# Editing a nanobody against a halobacterial tautomerase

The starting design is a 125-residue nanobody that sits on a helical surface of a tautomerase from Halobacteria.

Target sequence, possibly one domain of the protein: MPLLTITTSADPPETRSFLAGVADRYADVMDSETRFLTVNLRRSDREDLWLGRADPEEPIVLLEADIREGRPADQRRTFALAFMQEVRDAWGVPEANMKVVFTEHEGSHLMGYDRIGGDWEP

Starting binder: QVQLVESGGGSVQAGGSLRLSCAASGRTRLIYAMAWFRQAPGKERENVAVINWKDGSTYYAESVKGRFTISRDNAKNTVYLQMNSLKPEDTAVYYCAASHIAYTGLPPESEFQYWGQGTQVTVSS

Structure prediction before any mutation:
């Protein structure tokens, strides 16, 4: 039941295929299925985002990943690095202008259609 | 979601050449780097060559520089290892590997998520 929220001031020309790619990569790296993923793209004006080291004229990309607890740190690291490389390559945003944060939740805190989430086992 | 199949292994005399192939299938758009590793009897698996998918940059272990060339055929999702001037020390099982991440250098095996079954290369004197 992961929820991946991307907030950006970038204006990319192709978003649907990019978001599908994010879902595919998450599912592969995290041993999950794309049918249980939500990827949400939120647009913000650049003036409404602040990242201290980013050039004010350059876009910012933030990823907040709300995931079930129990994922190994290596899987989280691999996904975060791959995500940032994909954004840099697809949208031209410098990696220095990105931030990725994982928030881990007990399975009972994640609800999908007709069920409460359970603990993840590898 | 990515499968790797090696081919091209075999026996060759010292000084000879061999070309290994690794065909990738499945969700190959997830690949940012591919590599060849090798493992000789009684030794640890070592990374011998890396190719990055986007910019085509390559990196080699010192022991194979100038003799081995890693390359890619984009149309076939296939990576090659051209091995020239082979030595008995090159005898090993060679493994193809793929990663979600691009690299500058030779990362360890723990950085790669997908692996082939390996192909034997034997170099006789």
């Amino acid at each position: 039941m992961p929820l991946l929220t991307i907030t950006t001031s970038a204006d990319p020309p192709e978003t649907r295929s990019f978001l599908a790619g994010v879902a595919d990569r998450y599912a592969d790296v995290m041993d999950s299925e794309t049918r249980f993923l939500t990827v949400n793209l939120r647009r913000s004006d650049r003036e409404d985002l602040w990242l201290g080291r980013a050039d004010p004229e350059e876009p910012i990309v933030l990823l907040e990943a709300d995931i079930r607890e129990g994922r190994p740190a290596d899987q989280r690291r691999t996904f975060a690095l791959a995500f940032m490389q994909e954004v840099r390559d697809a949208w031209g945003v410098p990696e220095a202008n990105m931030k990725v944060v994982f928030t881990e939740h007990e399975g009972s805190h994640l609800m999908g259609y007709d069920r409460i989430g359970g603990d993840w086992e590898p | 979601q990515v499968q790797l199949v090696e081919s091209g292994g075999g026996s060759v005399q010292a000084g000879g050449s061999l070309r290994l192939s690794c065909a990738a299938s499945g969700r190959t758009r997830l690949i940012y780097a591919m590599a060849w590793f090798r493992q000789a009897p009684g030794k640890e698996r070592e990374n011998v060559a890396v190719i990055n998918w986007k910019d085509g940059s390559t990196y080699y272990a010192e022991s194979v520089k100038g003799r081995f060339t890693i390359s890619r055929d984009n149309a076939k999702n296939t990576v090659y290892l051209q091995m020239n001037s082979l030595k008995p020390e090159d005898t090993a099982v060679y493994y193809c590997a793929a990663s979600h991440i691009a690299y500058t250098g030779l990362p360890p095996e723990s950085e790669f998520q997908y692996w082939g079954q390996g192909t034997q290369v034997t170099v006789s004197s």

Numbering is sequential along each chain, without an antibody scheme. The binder's CDR1 lies along the target's Asp24, Arg25 and Asp28 and reaches across to Glu86 and Asp89, while CDR3 spans from Asp28 to the helix bearing Arg77, Leu81 and Gln85. Structures and binding effects here are model predictions, and experiments might show otherwise.

Each mutant is built on, and compared with, the best design so far, called the reference.

## The charged rim and the loops within it

R29Q/E111L/Y114L is predicted to make the binder far less sticky toward the target. In the reference, the binder's Arg29 forms a salt bridge with target Asp24, Glu111 forms another with Arg77, and Tyr114 hydrogen-bonds to Asp28. Glutamine and leucine carry no charge, so both bridges are forfeited, and the mutant has no reliable docked position.

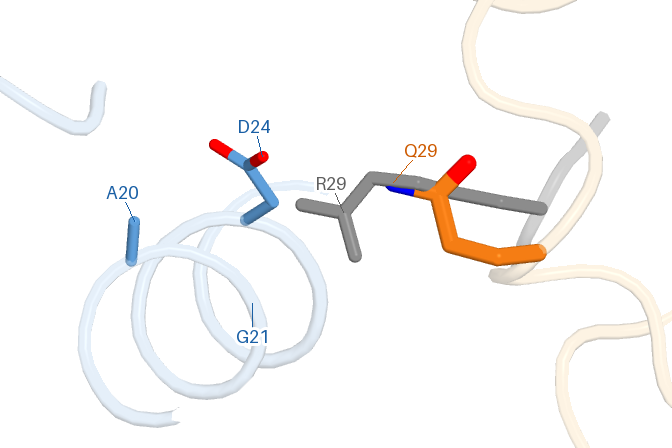
R29Q beside target Ala20, Gly21 and Asp24, with the old side chain gray, the new one orange and target residues blue. Dashes in these pictures mark polar contacts in a single prediction; the text follows the consensus of the predictions, so the two can differ.

For L30S/Y32Q/H100E, the computed result is much weaker binding. The binder's Leu30 rests against target Asp24, Arg25 and Asp28, Tyr32 hydrogen-bonds to Glu86 and Asp89, and His100 to Arg25. No clear pose emerges. Serine offers little packing surface and glutamate brings negative charge near Asp28, so either may contribute.

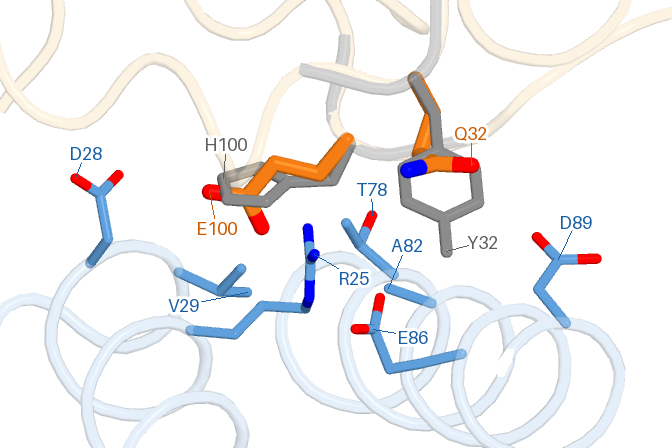
H100E and Y32Q overlaid on the reference pose, near target Arg25, Asp28, Glu86 and Asp89.

Carrying H100Q/I101V/Q113Y, the binder falls far short of the reference in predicted binding, and its placement is uncertain. All three edits are in CDR3. His100 leans on target Val29, Ile101 packs against Thr78 and Leu81, and Gln113 only grazes Thr78. Losing a ring and shortening the isoleucine could loosen this fit.

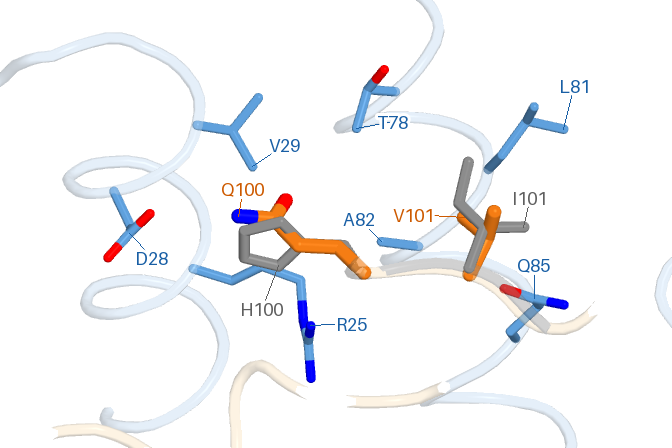
H100Q and I101V overlaid on the reference pose, near target Arg25, Val29, Thr78 and Leu81.

Calculations indicate that Y32N/E111R/Y114L is roughly neutral toward complex formation, and the reference stays. The binder's Asn32 loses tyrosine's hydrogen bonds, Arg111 faces the like charge of target Arg77, and Leu114 drops the Asp28 contact. New contacts may compensate: binder Lys54 pairs with Glu86, Ile101 packs on Ala82, and Gln113 on Thr78. None of the three replaced residues seems indispensable.

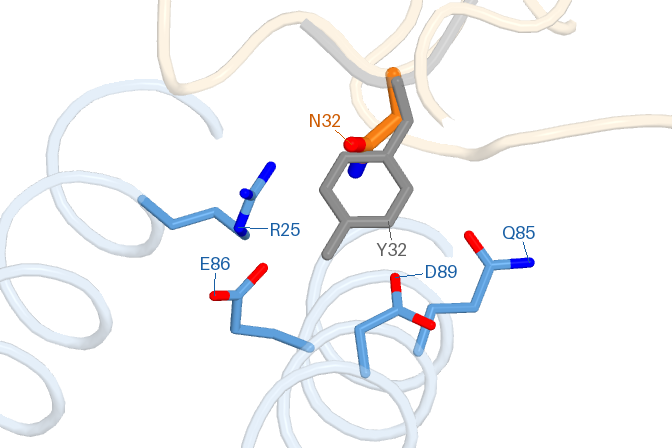
Y32N near target Arg25, Gln85, Glu86 and Asp89.

## CDR1 and the acidic patches

With R29L/L30I/Y114L, predicted affinity drops sharply and the docking is unresolved. The binder's Leu29 cannot pair with target Asp24, and isoleucine at 30 moves a branch next to the backbone that hydrogen-bonds to Arg25. Since Y114L was tolerated in the previous combination, suspicion falls on the CDR1 pair.

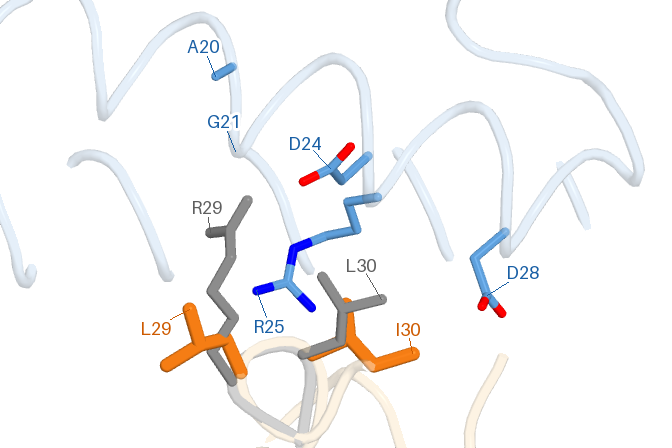
L30I and R29L overlaid on the reference pose, near target Asp24, Arg25 and Asp28.

R29A/K54F/Y114L leaves the binder much less sticky in the model, with no dependable pose. Along with Tyr114's hydrogen bond, it removes two positive charges: Arg29 opposite target Asp24, and CDR2's Lys54 opposite Asp89. Nonpolar replacements plausibly make poor partners for these carboxylates.

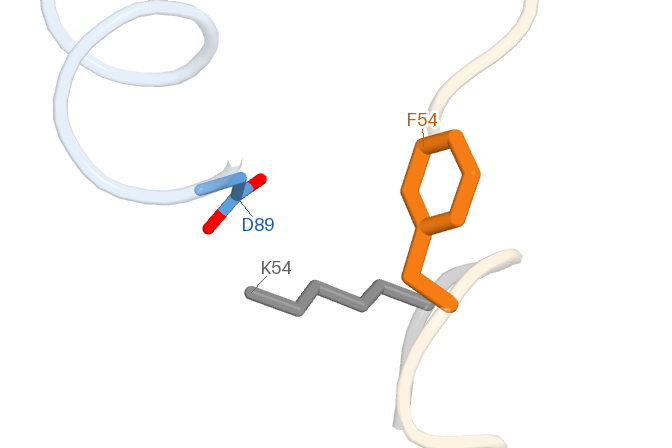
K54F overlaid on the reference pose, beside target Asp89.

The computation for Y32L/M34A/I101V gives far weaker binding and no settled complex. Leucine lacks the hydroxyl that binder Tyr32 offers target Glu86 and Asp89, and valine has less reach toward Leu81. Met34 makes no steady target contact, but this position usually faces the nanobody's core, so alanine might unsettle the loop.

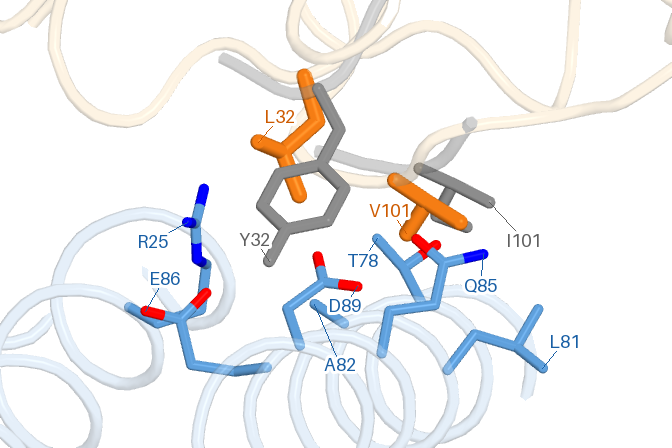
Y32L and I101V near target Thr78, Leu81, Glu86 and Asp89.

A binder with R29L/L30S/Y32E is predicted to underperform the reference badly, and cannot be placed with confidence. It gives up the salt bridge to target Asp24 and the leucine that packs beside it. Glutamate at 32 would also face Glu86 and Asp89, where repulsion is likely.

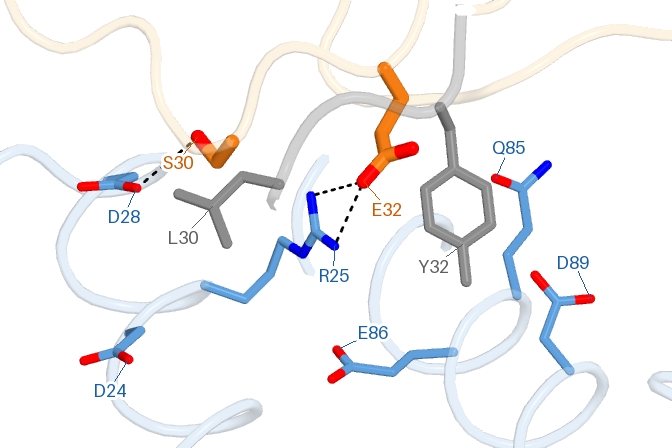
Y32E and L30S near target Asp24, Arg25, Asp28, Glu86 and Asp89.

## Around Asp28 and Gln85

By our calculations, Y114R favors complex formation, and it becomes the reference. The binder's tyrosine packed on and hydrogen-bonded to target Asp28. Arginine forms salt bridges with both Asp28 and Asp31 and hydrogen-bonds to the Asp28 backbone, while binder His100 gains its own bond to Asp28. This lone edit suggests that a long, positive side chain suits the acidic pair.

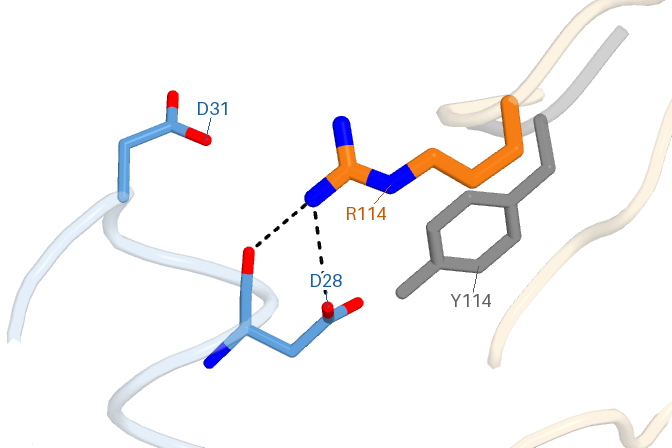
Y114R beside target Asp28 and Asp31.

Predicted affinity rises again with I31V/Y32R/R114Y, which is carried forward. The binder's Arg32 turns tyrosine's hydrogen bonds with target Glu86 and Asp89 into salt bridges and hydrogen-bonds to Gln85, despite the nearby positive charges of Arg25 and Arg88. Position 114 reverts to tyrosine, keeping only a hydrogen bond to Asp28, and position 31 makes no steady contact either way. Arg32 is the likeliest source of the gain, though it is not isolated.

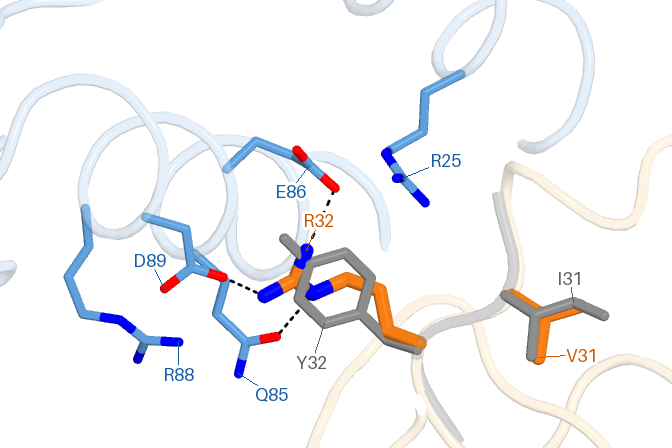
Y32R and I31V near target Arg25, Gln85, Glu86, Arg88 and Asp89.

A102S makes the binder about as sticky as before in the model, and is not kept. This CDR3 position hydrogen-bonds to target Gln85 through its backbone, which alanine and serine do equally. The added hydroxyl finds no new partner on the target.

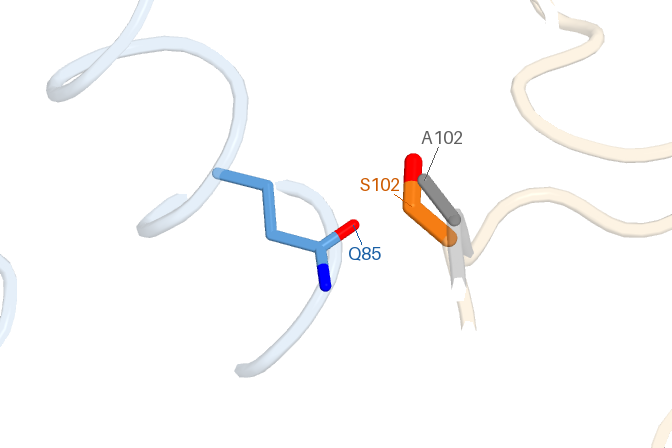
A102S beside target Gln85.

## Between the two helices

R29A/H100R/I101F is computed to bind much more weakly, without a trustworthy pose. In this reference, binder His100 hydrogen-bonds to target Arg25 and Asp28 and packs against Val29 and Thr78. Arginine there, with phenylalanine at 101, may overfill the space between the helices. The bridge from Arg29 to Asp24 is sacrificed too.

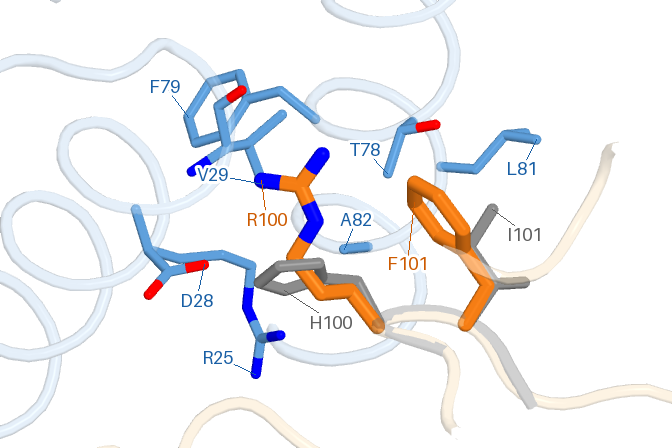
H100R and I101F overlaid on the reference pose, near target Arg25, Asp28, Thr78 and Leu81.

Bearing L30F/A102V/E111I, the binder trails the reference by a wide predicted margin, and its position is unclear. Phenylalanine may be too bulky for Leu30's seat against target Arg25 and Asp28, and valine could crowd the backbone bond to Gln85. Isoleucine at 111 cannot pair with Arg77, although an earlier mutant tolerated losing that bridge.

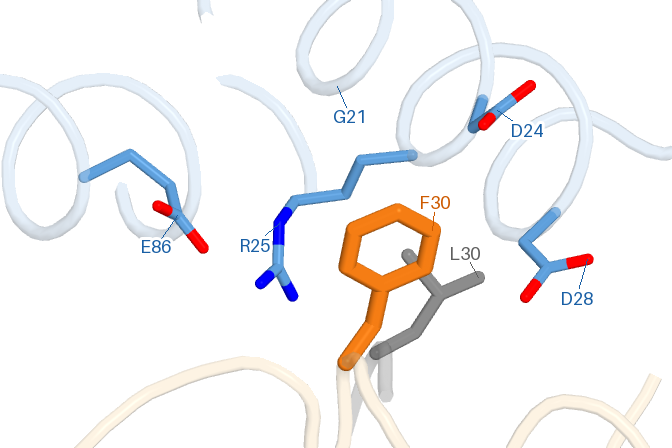
L30F near target Asp24, Arg25 and Asp28.

The calculations have R29T/K54F/I101P strongly disfavoring the complex, with no convincing arrangement found. The binder loses Arg29's charge at target Asp24 and trades Lys54, which now only packs on Asp89, for an aromatic ring. Proline removes Ile101's reach toward Leu81 and may distort CDR3.

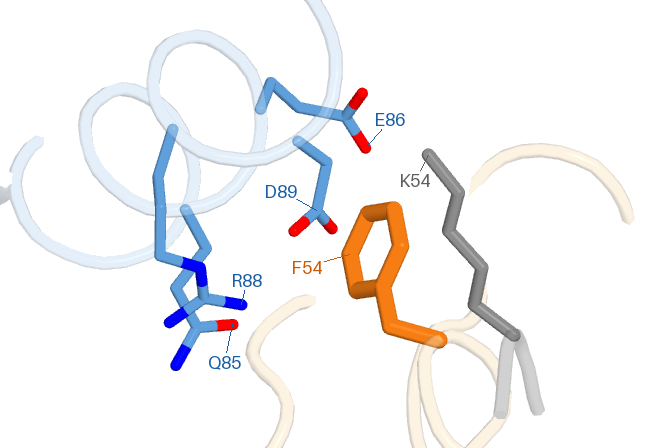
K54F overlaid on the reference pose, near target Gln85, Glu86, Arg88 and Asp89.

For R27W/R32K/I101R, modelled affinity is far lower and the docking is doubtful. Tryptophan ends binder Arg27's salt bridge with target Asp24. Lysine keeps the charge at 32 but has fewer hydrogen-bond donors for Gln85, Glu86 and Asp89. Arginine at 101 would put a charge against nonpolar Leu81, probably a poor match.

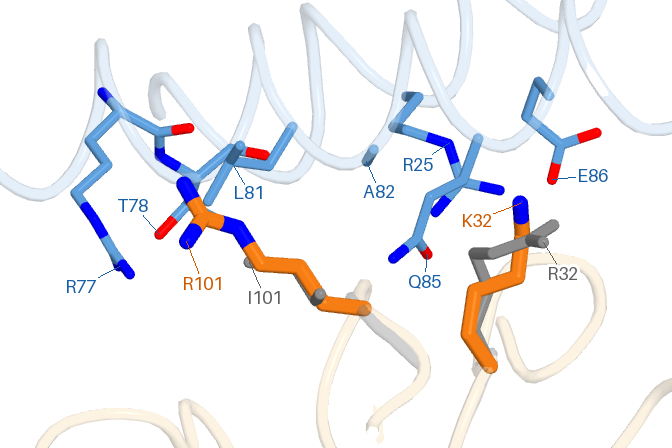
R32K and I101R overlaid on the reference pose, near target Thr78, Leu81, Gln85 and Glu86.

## CDR1 and CDR3 together

R27N/L30S/Y114E is expected to render the binder far less sticky, and yields no firm pose. It removes binder Arg27's pairing with target Asp24 and most of Leu30's packing surface. Glutamate at 114 would sit near Asp28 and Asp31, the opposite charge to the arginine favored there earlier.

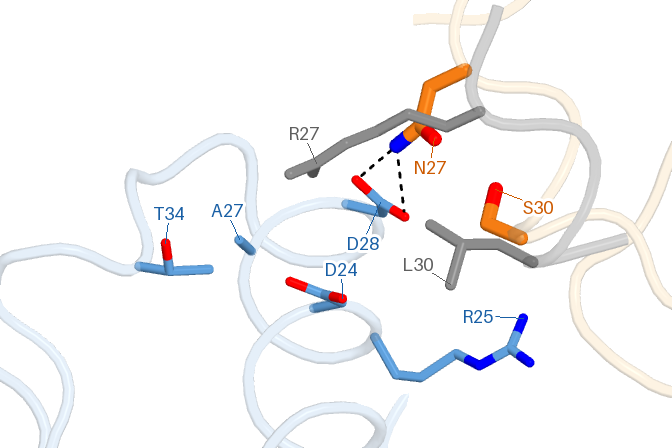
L30S and R27N near target Asp24, Arg25 and Asp28.

Much weaker binding is computed for L30M/R32G/I101F, again with uncertain placement. Glycine erases the binder's salt bridges to target Glu86 and Asp89. Methionine and phenylalanine keep 30 and 101 hydrophobic, but their shapes may fit less well against Arg25 and Leu81.

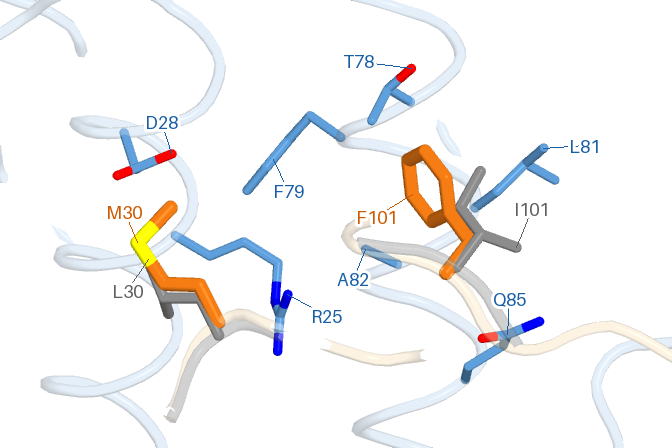
L30M and I101F overlaid on the reference pose, near target Arg25, Asp28, Thr78 and Leu81.

With A33S/A102S/Y103F, the binder outperforms the reference in predicted binding, and all three edits are kept. Binder positions 33 and 103 make no steady target contact before or after, and Ser102 retains the backbone bond to target Gln85. The contacts do not explain the gain. Since A102S alone was about neutral, the other edits probably matter, perhaps by shaping the loops.

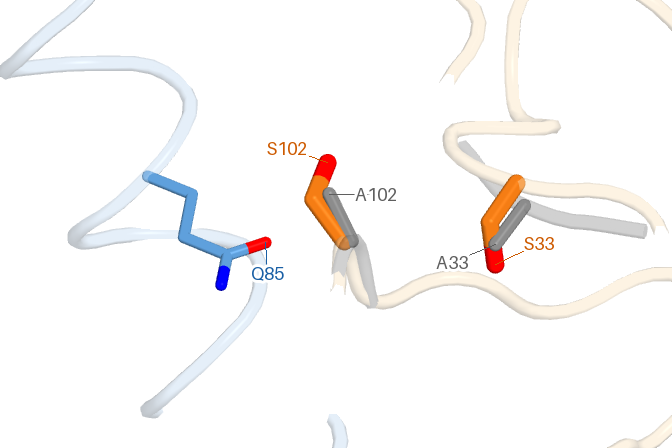
A102S and A33S, with target Gln85.

## The whole interface

The best design carries I31V/Y32R/A33S/A102S/Y103F. It has a confidently modelled interface and is predicted to bind far better than the starting nanobody.

Its sequence: QVQLVESGGGSVQAGGSLRLSCAASGRTRLVRSMAWFRQAPGKERENVAVINWKDGSTYYAESVKGRFTISRDNAKNTVYLQMNSLKPEDTAVYYCAASHISFTGLPPESEFQYWGQGTQVTVSS

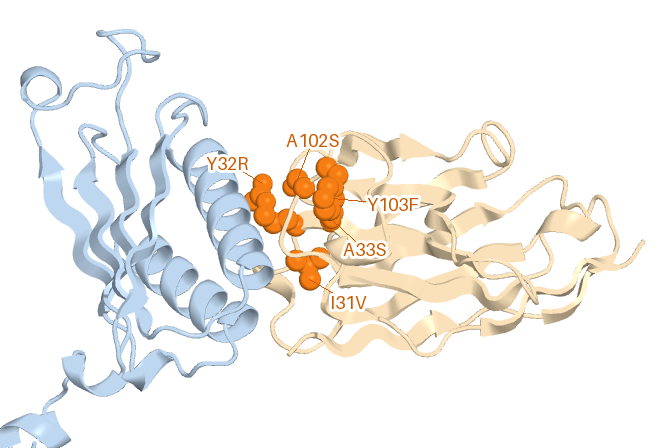
The whole final complex, with the target pale blue, the binder pale orange and side chains that differ from the start as orange spheres.

The predictions favor a snug center flanked by positive charges. At the center, binder Leu30 packs along target Asp24, Arg25 and Asp28, His100 hydrogen-bonds to Arg25 and Asp28, and Ile101 covers Thr78 and Leu81. Every mutant altering one of these or Arg29 fares far worse, though always with other edits present, so their individual weights are unknown.

On the flanks, the model prefers arginine at binder position 29 for target Asp24, and at 32 for Glu86 and Asp89. Position 114 does well with a hydrogen-bond donor for Asp28: tyrosine serves, and arginine improves on it in the starting background but is untested alongside Arg32. A small residue at 102 accommodates the backbone bond to Gln85, while Glu111's bridge to Arg77 appears more negotiable.

The predictions argue against acidic residues facing the target's carboxylates, against stripping the charge from Arg29, and against reshaping positions 30, 100 and 101, even with chemically similar side chains.